User: Here are the target, a bacterial AMMECR1 domain-containing protein, and a nanobody designed against it.

Target: MRHTDEERKTLLSAAREVITAATEGRTPRLPEPPPRLLEPGGAFVTLHKRGALRGCIGHILADRPLWEVVQEMAYESAFRDPRFPPVTGPEVPLLDIEISILSSLFPIAPEEVEVGTHGLLIRKGWHSGLLLPQVPVEQGWDRETFLAHTCLKAGLPPDAWKSPDAQLFGFTAEVFGERDYE

Starting nanobody: QVQLVESGGGLVQPGGSLRLSCAASGRGFSLYSMNWVRQPPGKGLEWVSGIWNPNDATVYADSVEGRFTIIRDNDKKMVYLQMTSLKTEDTAVYYCAKDDGRIYGGKPRYESEGQGTQVTVSS

Here is the predicted structure of the unmutated complex.
């Protein structure tokens, strides 16, 4: 069930406050959340700076309150994404924050994959890779291209999704960002 | 912090059997994907077997399929690797590894390898 605009704004504000407070060396000032945000959930926090990816960390298990997961993933995306240096104070006003709230993972056959609906996780041995559902839409990919890129994300050959040894999972995401409320 | 403790290694003759144990601490054990990996002498880590969340599917490397069985006991927070028909090529330090669902740049980060347990298969 879709979150309300107030719930979504609460999560976005919490993500921004966690990042801002950290760059200022202070404790975040957070409200008491609406009760639904205390339910377990998985989420990604994605940061862009001037349209370019600046950080994206997520937690896919629904083992802790969504409220806590979003705060932690905001911190991780800003300061602990190994692809990027930690966010600095001057960068904070330049960030755009997007949150993706994930469904449970479900096994999916390659022919059932729908671009614009599903995110994908593929696993084969040590190799694992995940792409969010908005990615193939943003890239203009068809279904097989999406599958191939999910394999490449995992460090697998692009046709690894055809292997019986590979496990393919789908999920859906509720995606919203600060730009939705400008 | 989560700790993983491997045990059950030892010296065994080719064709023998051994059961490795991995004791986990911390919350949410049943939600984690768990793996066995090994490091043969003078070589890098090689994946052996996994039990994968959400469907608890068991998967095996080609070199051990049919000989090894991964088992999870959620009540005891244990993962086991039952090894049979052991070969000299199975000689390695064996580690268990947890995947708690954290995704960095589209890839999981495996958390907490213990000290490992030595398996030596030799006549």
């Amino acid at each position: 069930m879709r979150h309300t605009d107030e719930e979504r704004k609460t999560l976005l504000s919490a993500a921004r406050e966690v990042i801002t407070a950290a760059t200022e060396g202070r404790t975040p000032r957070l409200p008491e959340p609406p009760p639904r945000l205390l339910e377990p959930g998985g989420a990604f926090v994605t940061l862009h700076k001037r349209g370019a990816l600046r950080g994206c960390i997520g937690h896919i298990l629904a083992d802790r309150p969504l409220w806590e997961v979003v705060q932690e993933m905001a911190y991780e995306s800003a300061f602990r994404d190994p692809r990027f240096p930690p966010v600095t104070g001057p960068e904070v006003p330049l960030l755009d924050i997007e949150i993706s709230i994930l469904s449970s993972l479900f096994p999916i056959a390659p022919e059932e994959v729908e671009v614009g609906t599903h995110g994908l996780l593929i696993r084969k041995g040590w190799h694992s890779g995940l792409l969010l559902p908005q990615v193939p839409v943003e890239q203009g990919w068809d279904r097989e291209t999406f599958l191939a890129h999910t394999c490449l994300k995992a460090g697998l050959p692009p046709d690894a999704w055809k292997s019986p040894d590979a496990q393919l999972f789908g999920f859906t995401a509720e995606v919203f960002g600060e730009r939705d409320y400008e | 912090q989560v700790q993983l403790v491997e045990s059950g290694g030892g010296l065994v003759q080719p064709g023998g059997s051994l059961r490795l144990s991995c004791a986990a601490s911390g919350r949410g054990f049943s939600l984690y994907s768990m793996n066995w990996v090994r490091q043969p002498p003078g070589k890098g880590l090689e994946w052996v077997s996994g039990i994968w969340n959400p469907n608890d599917a068991t998967v095996y490397a080609d070199s051990v399929e049919g000989r090894f069985t991964i088992i999870r006991d959620n009540d005891k927070k244990m993962v086991y690797l039952q090894m049979t028909s052991l070969k000299t090529e199975d000689t390695a330090v064996y580690y268990c590894a947890k995947d708690d669902g954290r995704i960095y740049g589209g890839k999981p980060r495996y958390e907490s390898e213990g000290q490992g347990t030595q398996v030596t298969v030799s006549s």

How does the nanobody sit?

Expert: Its CDR3 loop makes backbone-to-backbone hydrogen bonds from Gly101, Ile103 and Gly106 to target Ile60, Gly58 and Leu130, respectively. Binder Val37, Trp47 and Tyr110 gather around target Trp126. Numbering is sequential along each chain, without an antibody scheme. All structures and binding effects here are computed, not measured.

User: Any binding benefit from Y110W?

Expert: No predicted benefit, no harm. Tryptophan loses the tyrosine's hydrogen bond to the backbone of target Trp126 but still rests against that residue, suggesting the bond is dispensable. The starting design remains the baseline.

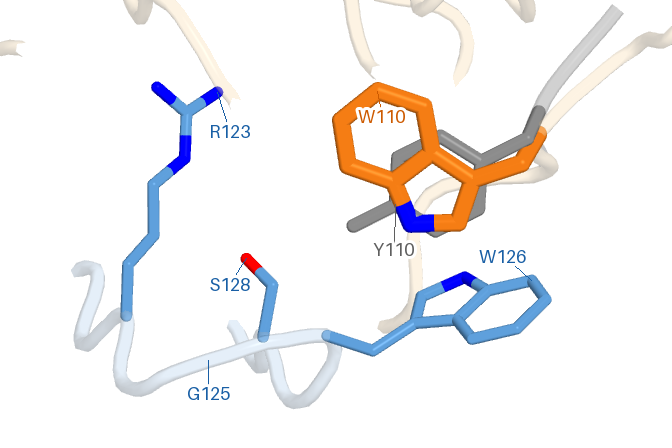
Y110W near target Arg123, Trp126 and Ser128, with the old side chain gray, the new orange and target residues blue. The close-ups each come from a single predicted structure, whose polar contacts are dashed; the text follows the consensus of the predictions, so the two can differ.

User: Would N55T+G106A bind better or worse than the baseline?

Expert: Far worse, with no reliable binding arrangement predicted. In the baseline, binder Asn55 only grazes the target, while Gly106 bonds to target Leu130. An added methyl may disrupt that close backbone approach, though neither change is tested alone.

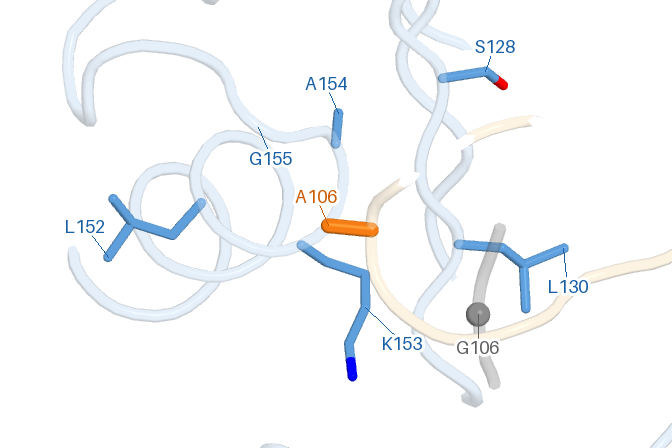
G106A, overlaid on the baseline pose, near target Ser128, Leu130 and Lys153.

User: How does L31I+N55D+Y110F look for binding?

Expert: Poor; predicted binding deteriorates. The changes reshape the leucine touching target Asp63, add a negative charge, and remove the hydroxyl bonded to target Trp126. The variant cannot be placed confidently, so the cause is unclear.

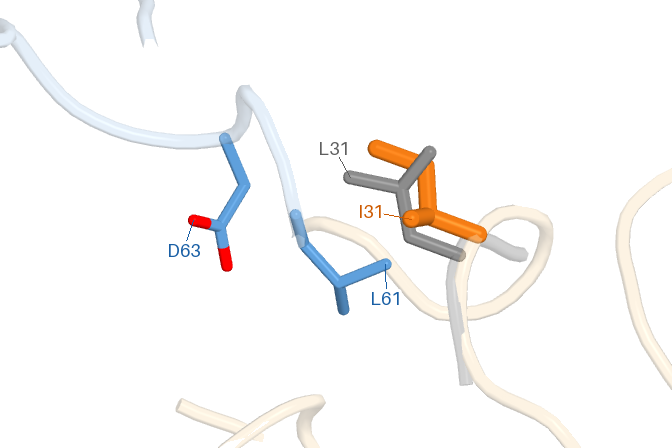
L31I beside target Leu61 and Asp63.

User: Does Y104E+G105N sacrifice binding strength?

Expert: No, predicted strength improves, making this the baseline. Where glycine made little contact, binder Asn105 hydrogen-bonds to target Arg83 and Lys153, both good donors for an amide oxygen. Binder Glu104 still touches target Ile57 but trades a hydrogen bond to target Glu76 for possible repulsion, while binder Arg102 gains a salt bridge to that glutamate. The new bonds plausibly outweigh the cost.

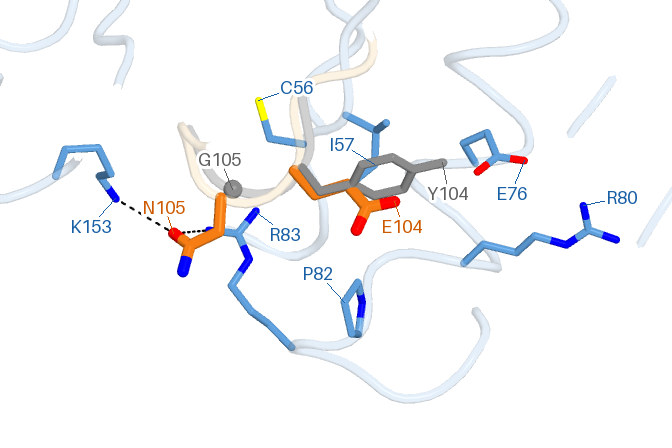
Y104E+G105N among target Ile57, Glu76, Arg83 and Lys153.

User: Does the E104I variant hold on as well as before?

Expert: Yes, about as well in the prediction. Isoleucine keeps contact with target Ile57, reaches Pro82 and removes the like-charge pairing, which apparently costs little. The baseline keeps Glu104.

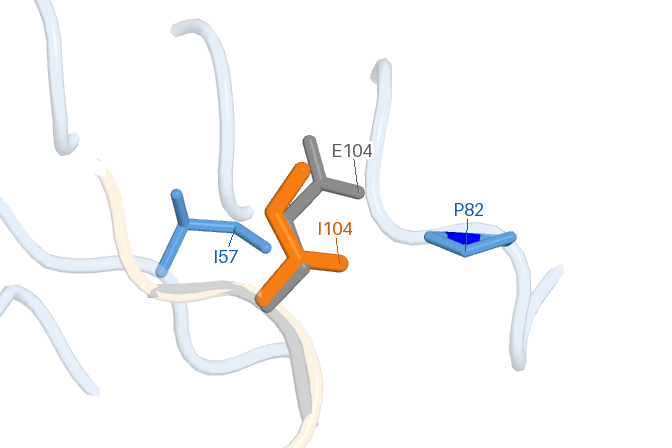
E104I beside target Ile57 and Pro82.

User: Is E104Y+N105A better, worse or the same?

Expert: Worse, as computed. Tyrosine restores the hydrogen bond to target Glu76, but alanine, though touching target Arg83, cannot replace the amide's bonds to Arg83 and Lys153. Since binder position 104 tolerates isoleucine, losing Asn105 seems the likelier cause.

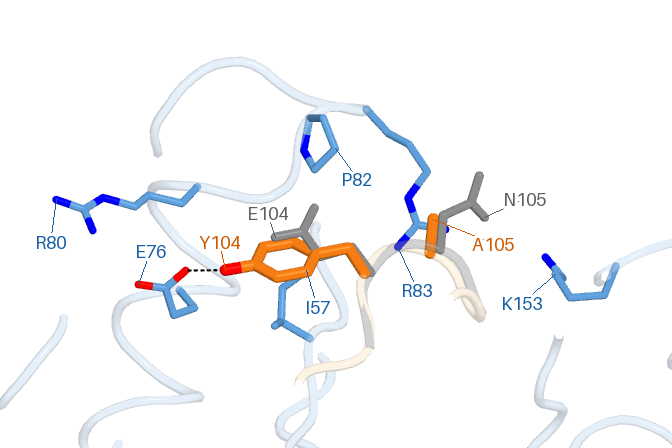
E104Y+N105A among target Ile57, Glu76, Arg83 and Lys153.

User: Any benefit from I103F+K107I?

Expert: None. It's a large predicted liability, leaving no convincing pose. In the baseline, binder Ile103 nestles against target Phe44 and Ile60, while binder Lys107 is peripheral. A rigid ring may overfill that hydrophobic site, though losing the lysine could also matter.

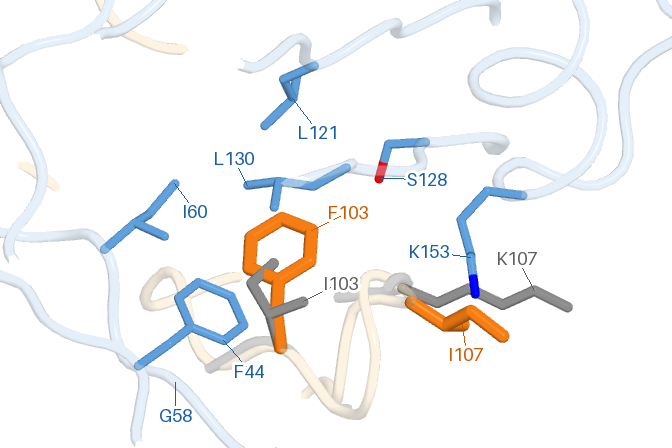
I103F+K107I near target Phe44, Ile60, Leu130 and Lys153.

User: Would A57S bind better or worse?

Expert: Neither; the prediction is about the same. Serine turns a glancing contact with target Gln167 into a hydrogen bond, perhaps merely replacing bonds to water. The baseline keeps alanine.

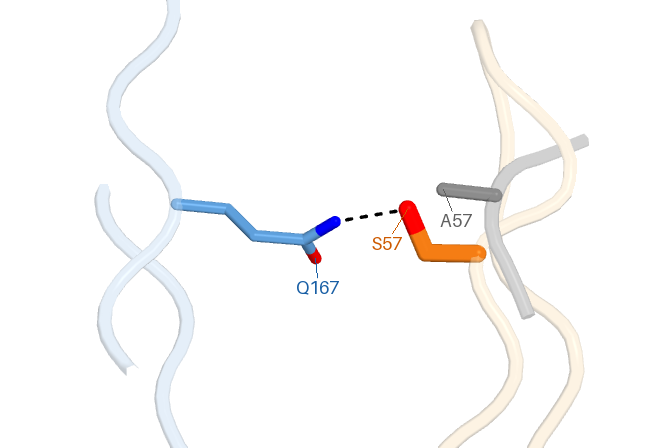
A57S beside target Gln167.

User: How does Y32W+I103W+Y110W look?

Expert: Very poor; predicted binding falls sharply, and no dependable pose emerges. The original residues touch target Leu61, Phe44 and Ile60, and Trp126. Y110W alone is neutral in the starting design, so suspicion falls on extra bulk at binder position 32, 103 or both.

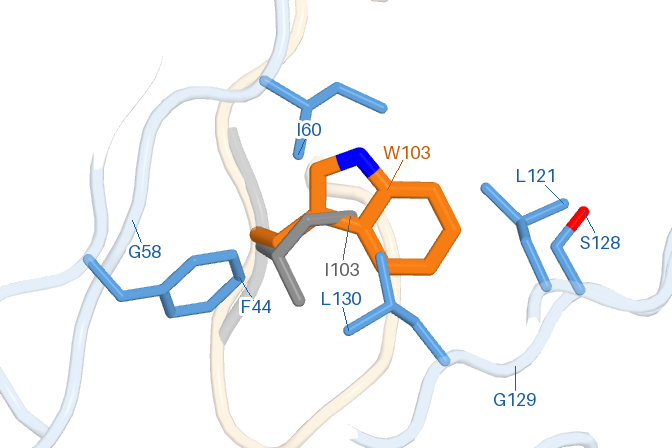
I103W near target Phe44, Ile60 and Leu130.

User: Does G101I sacrifice strength?

Expert: Yes, a great deal of predicted strength, and the nanobody's placement becomes uncertain. Binder Gly101 bonds to the backbone of target Ile60. A branched side chain probably lacks the room or backbone flexibility needed there.

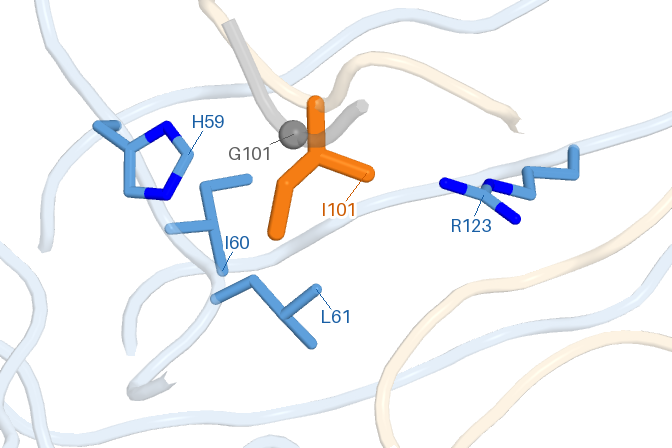
G101I near target His59, Ile60, Leu61 and Arg123.

User: Does P108L hold on as well as before?

Expert: Yes, and even better by prediction, so it joins the baseline. Leucine keeps proline's contact with target Ser128, adds a backbone hydrogen bond to it and reaches target Arg123. Removing proline's ring frees a backbone NH, which may explain the gain. Elsewhere, binder Lys107 bonds to the backbone of target Lys153, while binder Asn35 leaves target Trp126.

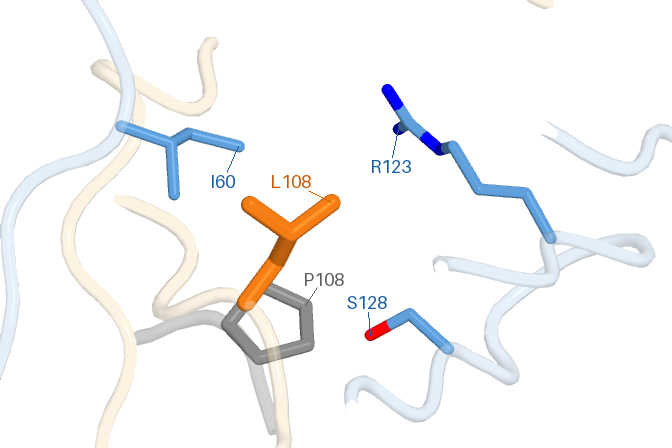
P108L near target Ile60, Arg123 and Ser128.

User: Is D100T better, worse or the same?

Expert: Better in the prediction, and it carries forward. Both residues only brush target His59 and Leu61, so the contacts don't explain the gain.

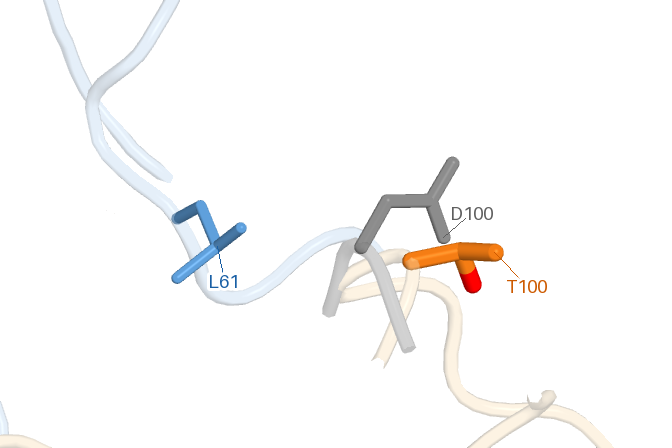
D100T beside target Leu61.

User: Any benefit from Y32W+R102N?

Expert: None; predicted binding is far worse. Binder Trp32 loses tyrosine's packing against target Leu61 and hydrogen bond to Asp63. Short, neutral Asn102 bonds to target His59 but forfeits arginine's salt bridges to target Glu72 and Glu76 and contact with Met73. A new bridge from binder Arg109 to target Glu76 apparently cannot compensate. Either change could be responsible.

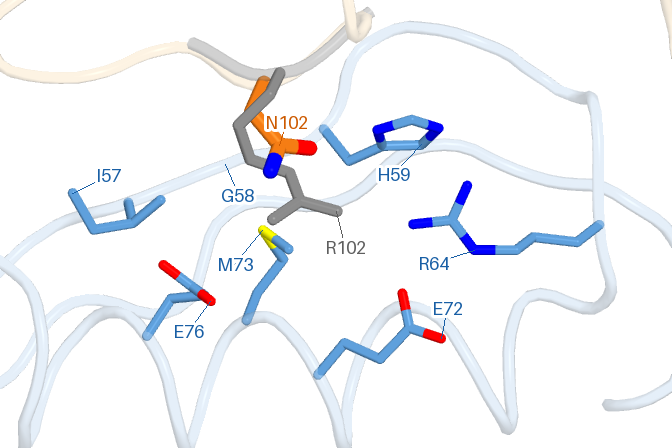
R102N among target His59, Glu72, Met73 and Glu76.

User: Would L31H+G101F bind better or worse?

Expert: Far worse, as modelled. Binder Phe101 keeps the backbone bond and touches target Ile60 and Leu61, but binder His31 loses target Asp63, binder Tyr32 loses target Leu61 and Asp63, and binder Asn55 loses target Pro107. The phenyl ring may displace the neighboring loop, although histidine could contribute.

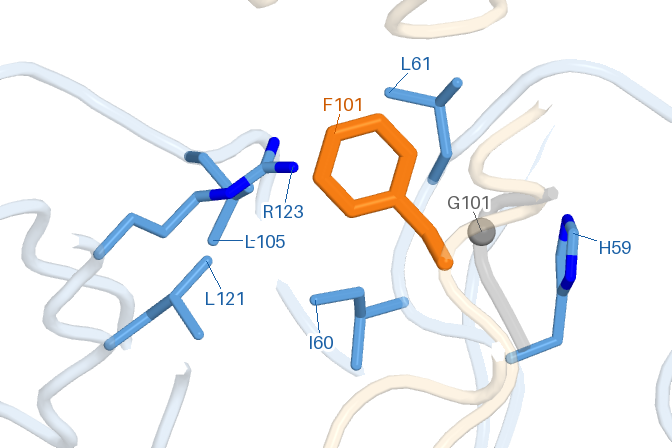
G101F near target His59, Ile60, Leu61 and Arg123.

User: How does T58K+K107R+R109G look?

Expert: Promising: predicted binding improves, and this becomes the baseline. Binder positions 58 and 109 make no lasting target contact before or after, and Arg107 loses lysine's bond to target Lys153. Binder Arg102 leaves target Glu72, Met73 and the like-charged Arg64, and bonds to the backbone of target Arg80, while binder Glu104 reaches target Pro82. The benefit may be indirect, and no single change can take credit.

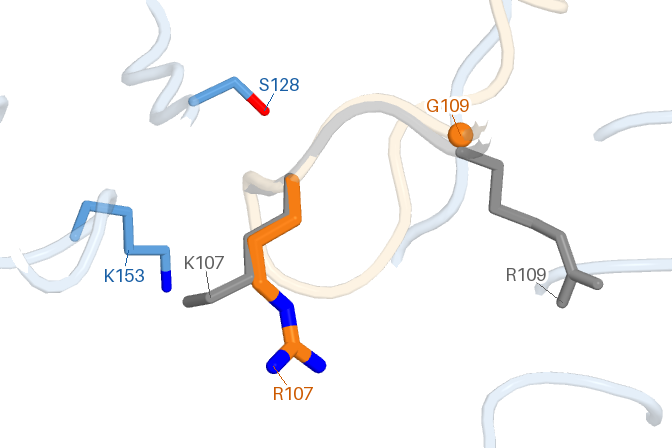
K107R+R109G with target Ser128 and Lys153.

User: Which design is best overall?

Expert: The one carrying T58K+D100T+Y104E+G105N+K107R+P108L+R109G. It is predicted to bind far better than the start, with a confidently modelled interface.

Final nanobody: QVQLVESGGGLVQPGGSLRLSCAASGRGFSLYSMNWVRQPPGKGLEWVSGIWNPNDAKVYADSVEGRFTIIRDNDKKMVYLQMTSLKTEDTAVYYCAKDTGRIENGRLGYESEGQGTQVTVSS

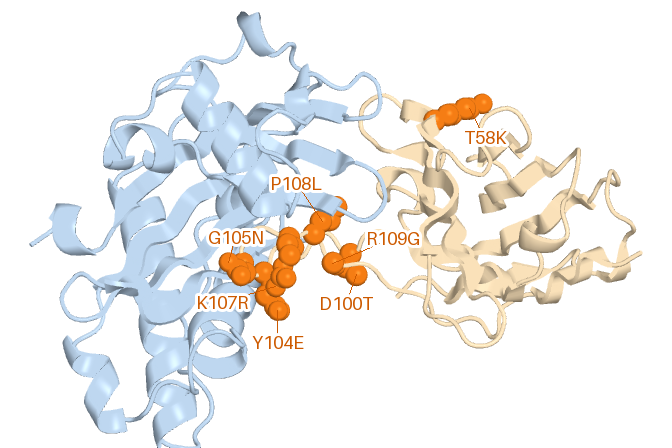
The final complex, with the target pale blue, the binder pale orange and side chains that differ from the start as orange spheres.

User: What does this target want from a binder?

Expert: The predictions favor a closely fitted CDR3 backbone, with glycine at binder positions 101 and 106 and Ile103 against target Phe44, Ile60 and Leu130. Around that core, they favor a positive side chain at 102 for target Glu76, an amide at 105 for target Arg83 and Lys153, leucine over proline at 108, and threonine over aspartate at 100.

The best design also keeps binder Tyr32 against target Leu61 and Asp63, binder Asp99 paired with target Arg123, and hydrophobic side chains around target Trp126. Binder positions 57, 104 and 110 tolerate some variation.

The predictions argue against bulk at binder position 101. Enlarging positions 32, 103 or 106, or removing Arg102, also looks risky, although that evidence comes only from combined changes.